A nanobody against the strand and helix surface of a bacterial toxin

The surface covered by the nanobody joined an N-terminal strand of the target, a bacterial toxin, to neighboring helices and loops. It offered backbone groups for hydrogen bonding, a nonpolar patch and several acidic side chains. Every structure and outcome described here was predicted, and none rests on a measurement.

Target sequence: MIEYEWDEAKRLSNLADHKLDFVDAWRVYEATDKVTHKSLYPHEERWVDLAEVEAVVLLLVYTMRGEAVRCISFRRAKRGRERNLYDGQDG

Starting nanobody: EVQLVESGGGLVQPGGSLTLSCAASGFTISNSIMAWYRQAPGKKRELVAGIRYDGDIGYADSVKGRFTISRDNAKNSVYLQMNSLRAEDTAVYYCAAYDVDYSRGRMSTYWGQGTLVTVSS

Predicted complex (target, then binder):
């Protein structure tokens, strides 16, 4: 059983800024074809999942709280580096 | 106690139809996202169809035009109408619910036990 959690103010700001709602994070986190990368911040264990949803590559930033997925940011992958992380072209 | 109970699976010939049902108890589906997943032997579980509380619906490309998801909030149930069935649709089908609690900033995932669909001559 997967539990998702978030700060509600952050959910609202993410929705306003990116037009994506943390309630839809399951579409990325549970995607069969997702690509997962660890965050580059060494003092904070964060993960980045990328998956294609309705022909758009989405990016979910989260941390694990026990077995719960704590959503931090949810947006479209930027062209270039982030898209290459999904496509496997990042060199 | 939250339960999702799938029913309607069975053996069907290629080209046939089945209706799967998922009855929910212990919560109301009216504010939930409901989904059907399937898992064939030796394969990863895959999303088949989803329906949001506002009525927005999505399908996997492999089932578009053949499968229809619907919900009946009064019966606290969700359905998957499967038409033009093919051998590759053989799988255990699972109902899932994403029940949102905005006041706590949480979303709980619930799963049914599955119902087997076999498409074979």

Residues are numbered sequentially along each chain, without an antibody numbering scheme. In the starting model, the binder's third hypervariable loop, CDR3, paired with the target strand: G105, M107 and T109 made backbone hydrogen bonds to target W6, Y4 and I2, respectively. Binder side chains also gathered around target V23 and W26. This sequence served as the first working design, the one on which each step was built and against which it was judged.

The first step was S108->R, at a CDR3 serine that hydrogen-bonded to target E3. The variant ranked worse. Arginine formed a salt bridge with E3, but binder M107 lost its contact with target W26, so the new charge pair may have cost some nonpolar packing nearby.

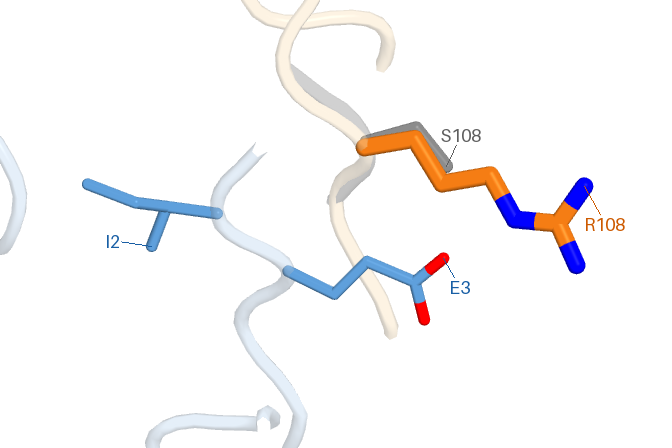
S108->R beside target I2 and E3, with the old side chain in gray, the new one in orange and the target's residues in blue. The close-ups each come from a single predicted structure, whose polar contacts are dashed; the text counts only contacts that most of the models share.

Next came V100->F + Y102->H + S108->Y. The valine had rested against target W6 and V23, the tyrosine against E8, R11 and V23, and the serine had bonded to E3. The modelled interface deteriorated. F100 kept only V23, H102 hardly reached its neighbors, and Y108 lay against E3 without the hydrogen bond. Thinner packing was a plausible cause, though no single mutation could be blamed.

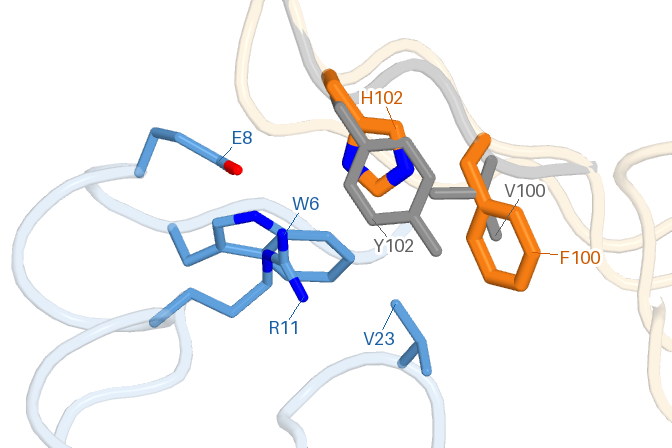
Y102->H and V100->F with target W6, E8, R11 and V23.

V100->A + Y102->L + M107->I changed the same valine and tyrosine, along with a methionine lodged among target Y4, W6, V23 and W26. Predicted binding was much weaker. A100 only grazed V23, L102 retained just R11, and I107 kept its backbone bond but lost W26. The smaller or branched side chains probably left the nonpolar patch underfilled.

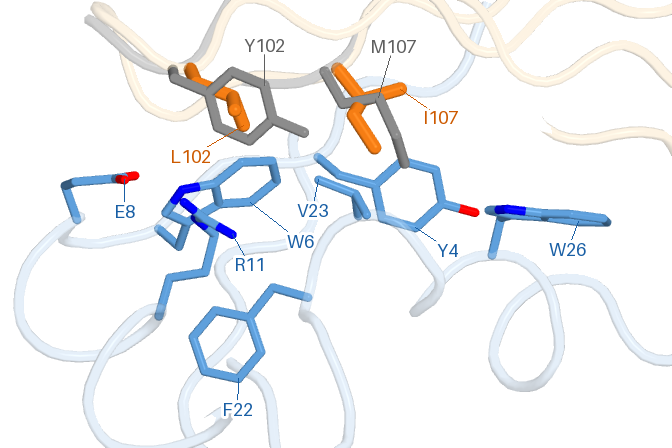
M107->I and Y102->L among target Y4, W6, R11, V23 and W26.

In R104->Y + G105->L + S108->G, the original arginine had only brushed target W6, the glycine had paired with the W6 backbone, and the serine had bonded to E3. The calculation strongly disfavored the combination. It found no reliable placement for the nanobody, which left no contacts to explain the result.

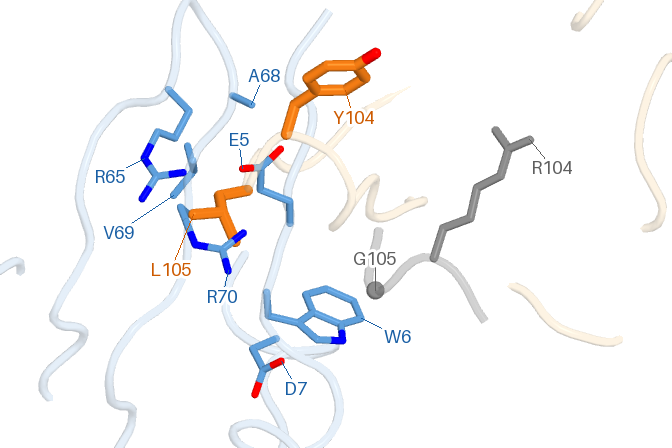
G105->L and R104->Y, laid onto the working design's pose, near target E5, W6, D7 and R70.

Y53->L altered a CDR2 tyrosine that scarcely met target V23. The ranking was essentially unchanged, and the mutation was not kept. Leucine made fuller contact with V23, while binder R52 exchanged its salt bridge to target D24 for one to E54 and approached the positive R27. Gains and losses may have cancelled.

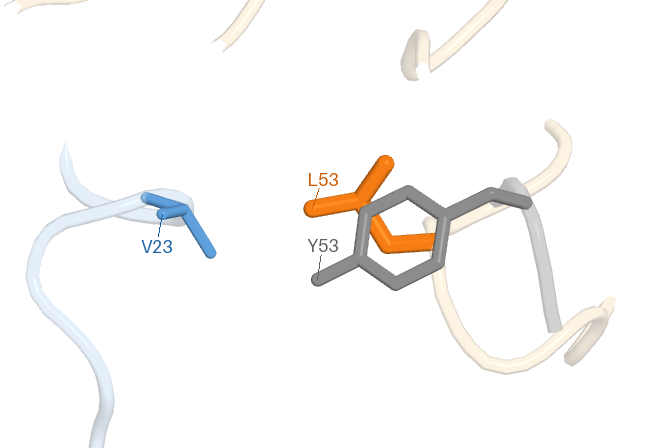
Y53->L next to target V23.

G105->R + R106->D + S108->T involved the glycine paired with target W6, an arginine salt-bridged to target E3 and E5, and the serine at E3. It was computed to be highly unfavorable, and the binding geometry became uncertain. An aspartate facing two glutamates would be expected to repel them, although its effect was not isolated.

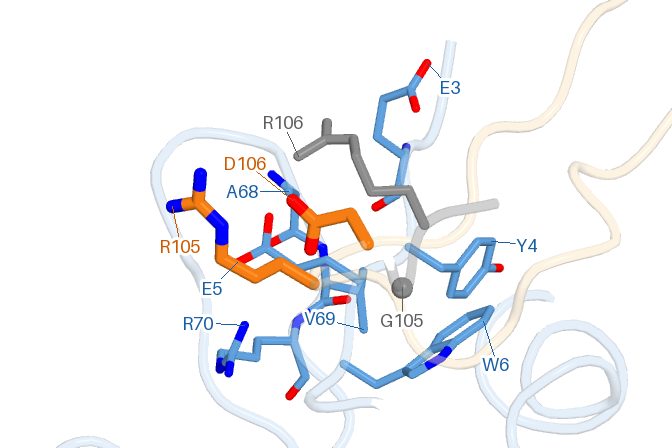
G105->R and R106->D, superimposed on the working design's pose, with target E3, Y4, E5 and W6.

The following step was Y98->H + M107->K + T109->L. Y98, in CDR3, had touched target W26 and hydrogen-bonded to E30, M107 had occupied the nonpolar patch, and T109 had both bonded to and leaned on target I2. The variant ranked about level with the working design, which stayed in place.

H98 and L109 both contacted W26, K107 hydrogen-bonded to the backbone of target V23, and binder framework residue K44 gained a salt bridge to target D33. Against this, binder I33 and L47 left W26, and R52 lost target D24. The interface seemed to have traded one set of contacts for a comparable one, with the backbone pairing intact.

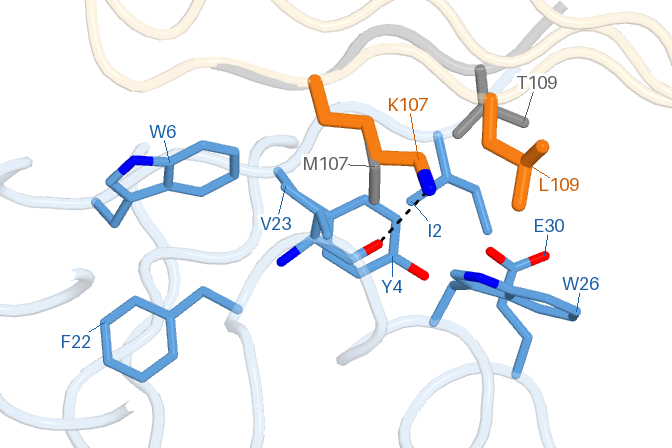
M107->K and T109->L with target I2, Y4, W6, V23 and W26.

R52->K + G105->Y + S108->K replaced the CDR2 arginine bridged to target D24, the glycine opposite W6 and the serine opposite E3. Predicted binding was weaker. Yet K52 kept the bridge, Y105 kept the backbone bond while adding contact with target W6 and E8, and K108 formed a salt bridge with E3. These contacts did not account for the decline.

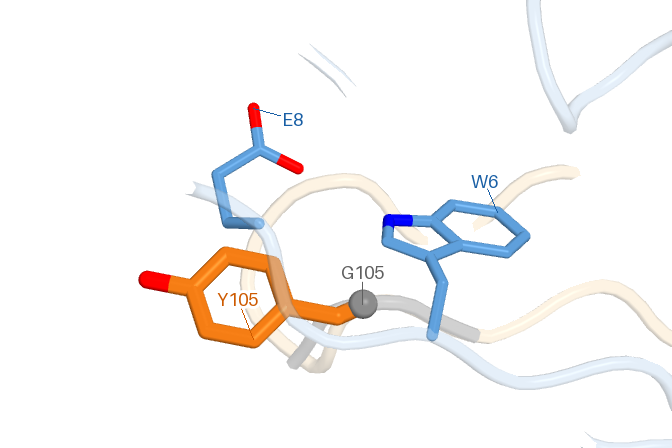
G105->Y beside target W6 and E8.

R52->Y + G105->L + T109->A returned to the partners of target D24 and W6, and included the threonine whose hydroxyl bonded to the backbone of target I2. The calculation disfavored it. Y52 made a hydrogen bond to D24 in place of the salt bridge, and A109 kept its backbone bond and packing but had no hydroxyl to offer. Those polar losses may have outweighed the new contacts of L105 with target W6 and E8.

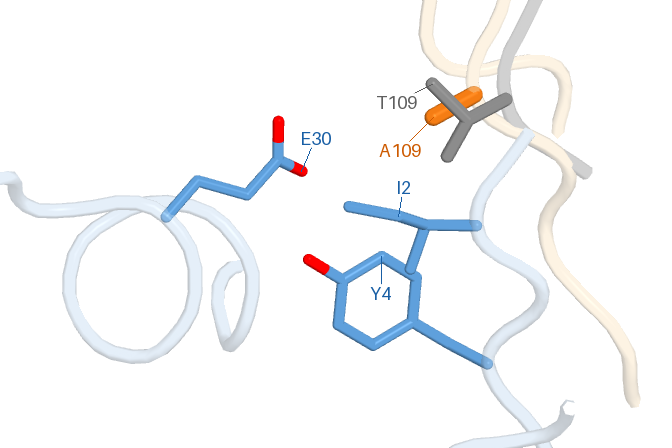
T109->A with target I2, Y4 and E30.

In I33->H + Y98->N + S108->T, the CDR1 isoleucine had touched target W26, the tyrosine W26 and E30, and the serine E3. The variant ranked worse. H33 only skimmed target V23, N98 kept W26 but lost E30, and T108 lay against target M1. Binder T109 shifted toward W26 and E30, while L47 lost W26. Poorer enclosure of that tryptophan was one possible reason.

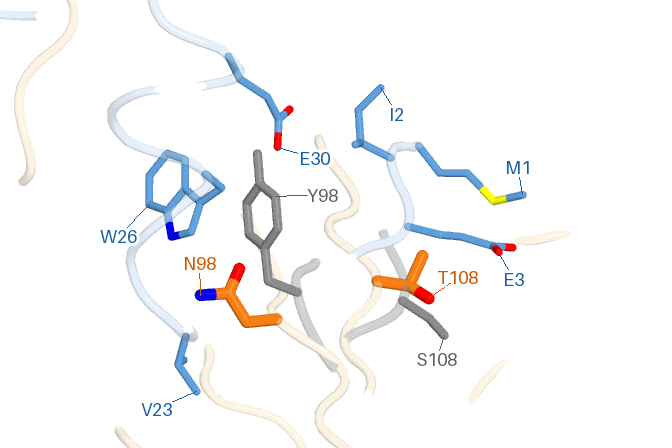
Y98->N and S108->T with target M1, E3, W26 and E30.

R52->F + Y98->E + R106->L changed three residues that had met target acids: D24, E30, and the pair E3 and E5, respectively. The modelled interface deteriorated sharply, and no dependable pose emerged. Removing two positive charges and adding a negative one probably suited this acidic surface poorly.

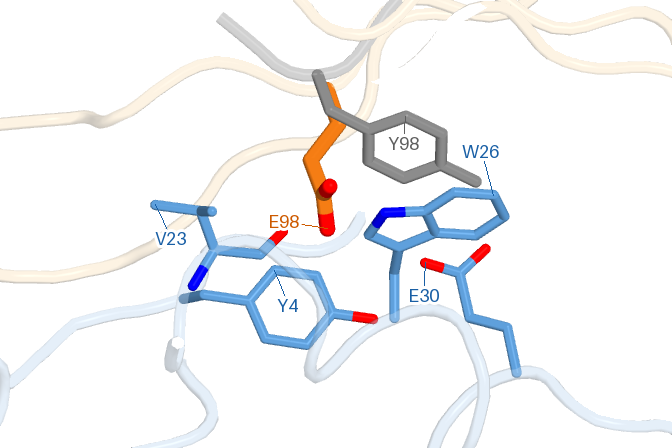
Y98->E, placed on the working design's pose, near target Y4, V23, W26 and E30.

S108->V was a lone mutation of the serine bonded to target E3. It ranked far worse. Valine touched target M1 and E3 but could not make the side-chain hydrogen bond. Together with the arginine result, this suggested a preference for a small polar residue here, though the contacts hardly explained so large a penalty.

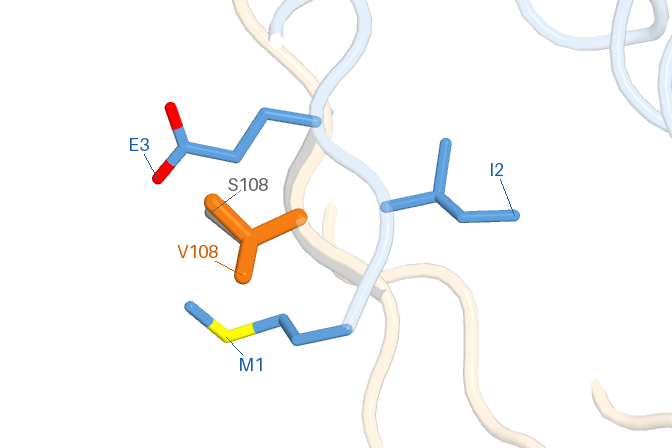
S108->V alongside target M1, I2 and E3.

G58->F + S108->T + T109->S combined a change at a CDR2 glycine, which had no lasting contact with the target, with a swap of the hydroxyl residues bonded to target E3 and I2. It was computed to be favorable, and all three mutations entered the working design.

F58 lay against target W26 and R27. T108 kept the hydrogen bond to E3 while packing against it and target M1, and S109 preserved both hydrogen bonds to I2, though not the packing. The likeliest reading was that new surface had been covered without sacrificing polar bonds, but the share of each mutation was unknown.

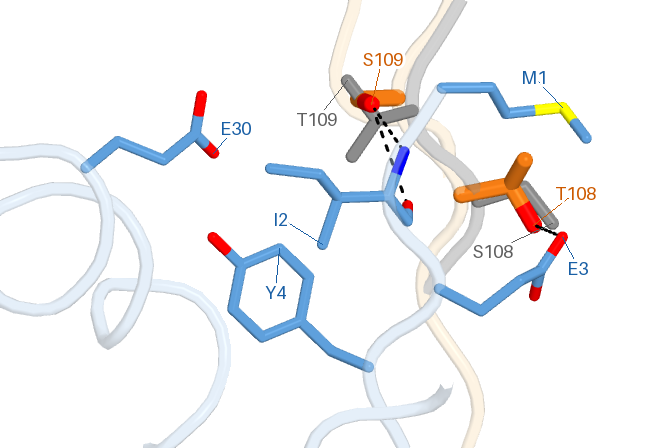
T109->S and S108->T with target M1, I2, E3, Y4 and E30.

On this background came F58->R + Y98->D + Y102->F. F58 had contacted target W26 and R27, Y98 had contacted W26 and E30, and Y102 had rested on R11 and V23. Predicted binding was far weaker, with no trustworthy arrangement of the complex. Arginine near R27 and aspartate near E30 could each have caused repulsion, but the three effects could not be separated.

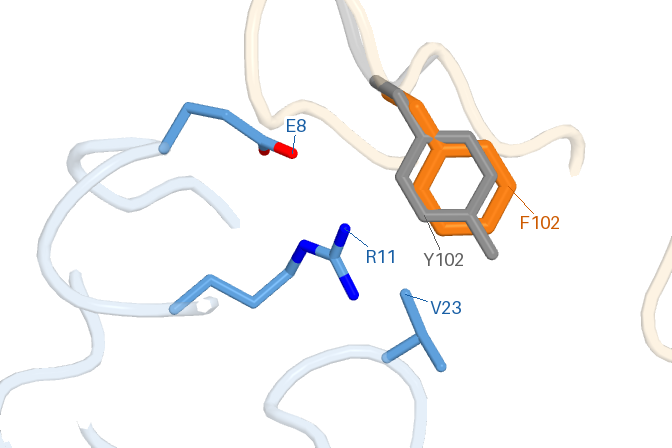
Y102->F near target E8, R11 and V23.

F58->Q + Y98->N + M107->W replaced three side chains that had all touched target W26, the methionine also reaching Y4, W6 and V23. The calculation heavily disfavored the set and could not settle on a pose. Two aromatic contacts had been given up, and tryptophan may have been too bulky for the methionine's space.

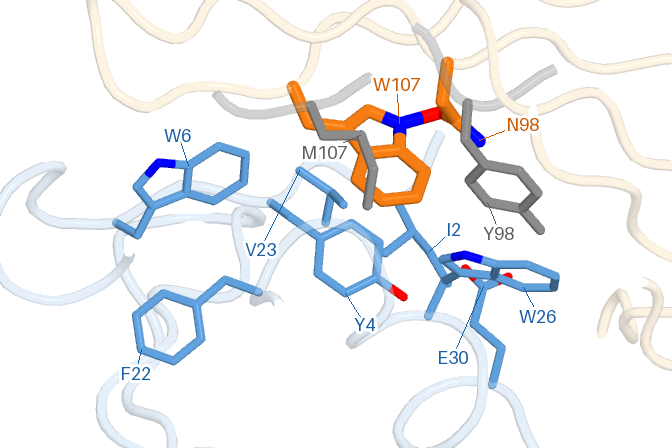
M107->W and Y98->N among target Y4, W6, V23, W26 and E30.

F58->R was then made alone, at the ring lying on target W26 and R27. The modelled interface deteriorated greatly. R58 gained a salt bridge to target E54, but lost the ring's packing and sat close to the like charge of R27. Binder R106 also lost its bridge to target E3. The site appeared to suit an uncharged ring much better than a cation, even one that found an acidic partner.

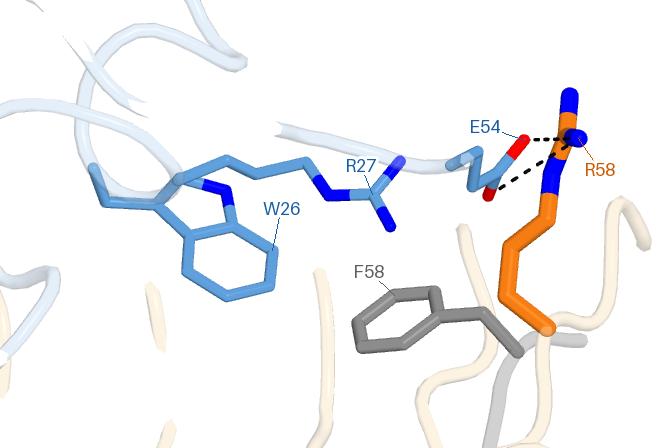
F58->R with target W26, R27 and E54.

Y102->F, also made alone, removed the hydroxyl from the tyrosine resting on target R11 and V23. The variant ranked better and became the working design. F102 touched the same two residues, so the contacts gave no direct explanation. Perhaps the ring supplied the useful packing while the hydroxyl carried a cost in lost hydration. The same mutation had appeared in a strongly disfavored triple, which showed how a combination can conceal a helpful change.

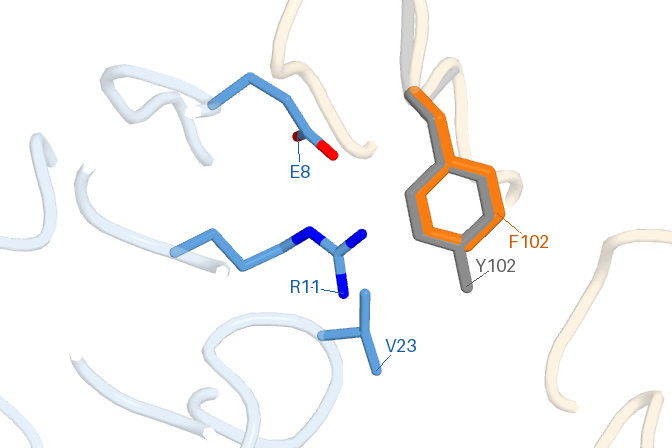
Y102->F shown with target E8, R11 and V23.

I33->F enlarged the CDR1 isoleucine, which by then touched both target V23 and W26. It was computed to be unfavorable and was not kept. F33 retained W26 but lost V23, suggesting that the compact, branched side chain fitted between the two better than a flat ring.

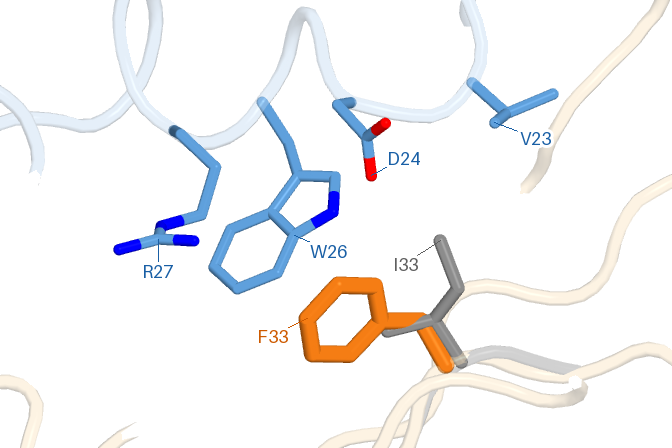
I33->F beside target V23, D24, W26 and R27.

The best design overall carried G58->F + Y102->F + S108->T + T109->S. It ranked far better than the starting nanobody, and its interface was predicted with confidence.

Final nanobody: EVQLVESGGGLVQPGGSLTLSCAASGFTISNSIMAWYRQAPGKKRELVAGIRYDGDIFYADSVKGRFTISRDNAKNSVYLQMNSLRAEDTAVYYCAAYDVDFSRGRMTSYWGQGTLVTVSS

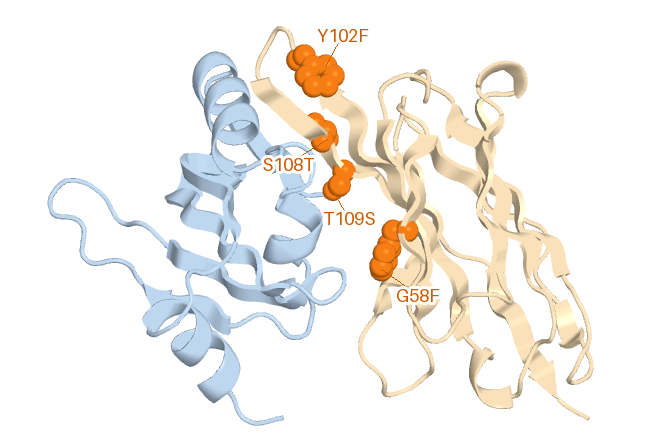
The whole final complex, with the target in pale blue, the binder in pale orange and the side chains that differ from the start as orange spheres.

Taken together, the predictions favored a binder that paired its CDR3 backbone, at positions 105, 107 and 109, with target W6, Y4 and I2, and that covered the patch around target V23 and W26 with well-fitting, largely nonpolar side chains. Binder I33, L47, Y98, V100 and M107 supplied that cover. Phenylalanine was preferred to tyrosine at 102, and to arginine at 58, where the ring rested on target R27 in the final model. Around this core, the favored designs met the target's acids with R52 at D24, R106 at E3 and E5, and the Y98 hydroxyl at E30, and they kept small hydroxyl residues at 108 and 109, although T108 showed only packing in the final model.

The single mutations argued against arginine at 58, valine or arginine at 108, and phenylalanine at 33. Less directly, the combinations argued against acids at 98 or 106, thinner packing at 100 and 102, and replacement of G105. An added salt bridge was not enough to strengthen predicted binding when existing packing was lost along with it.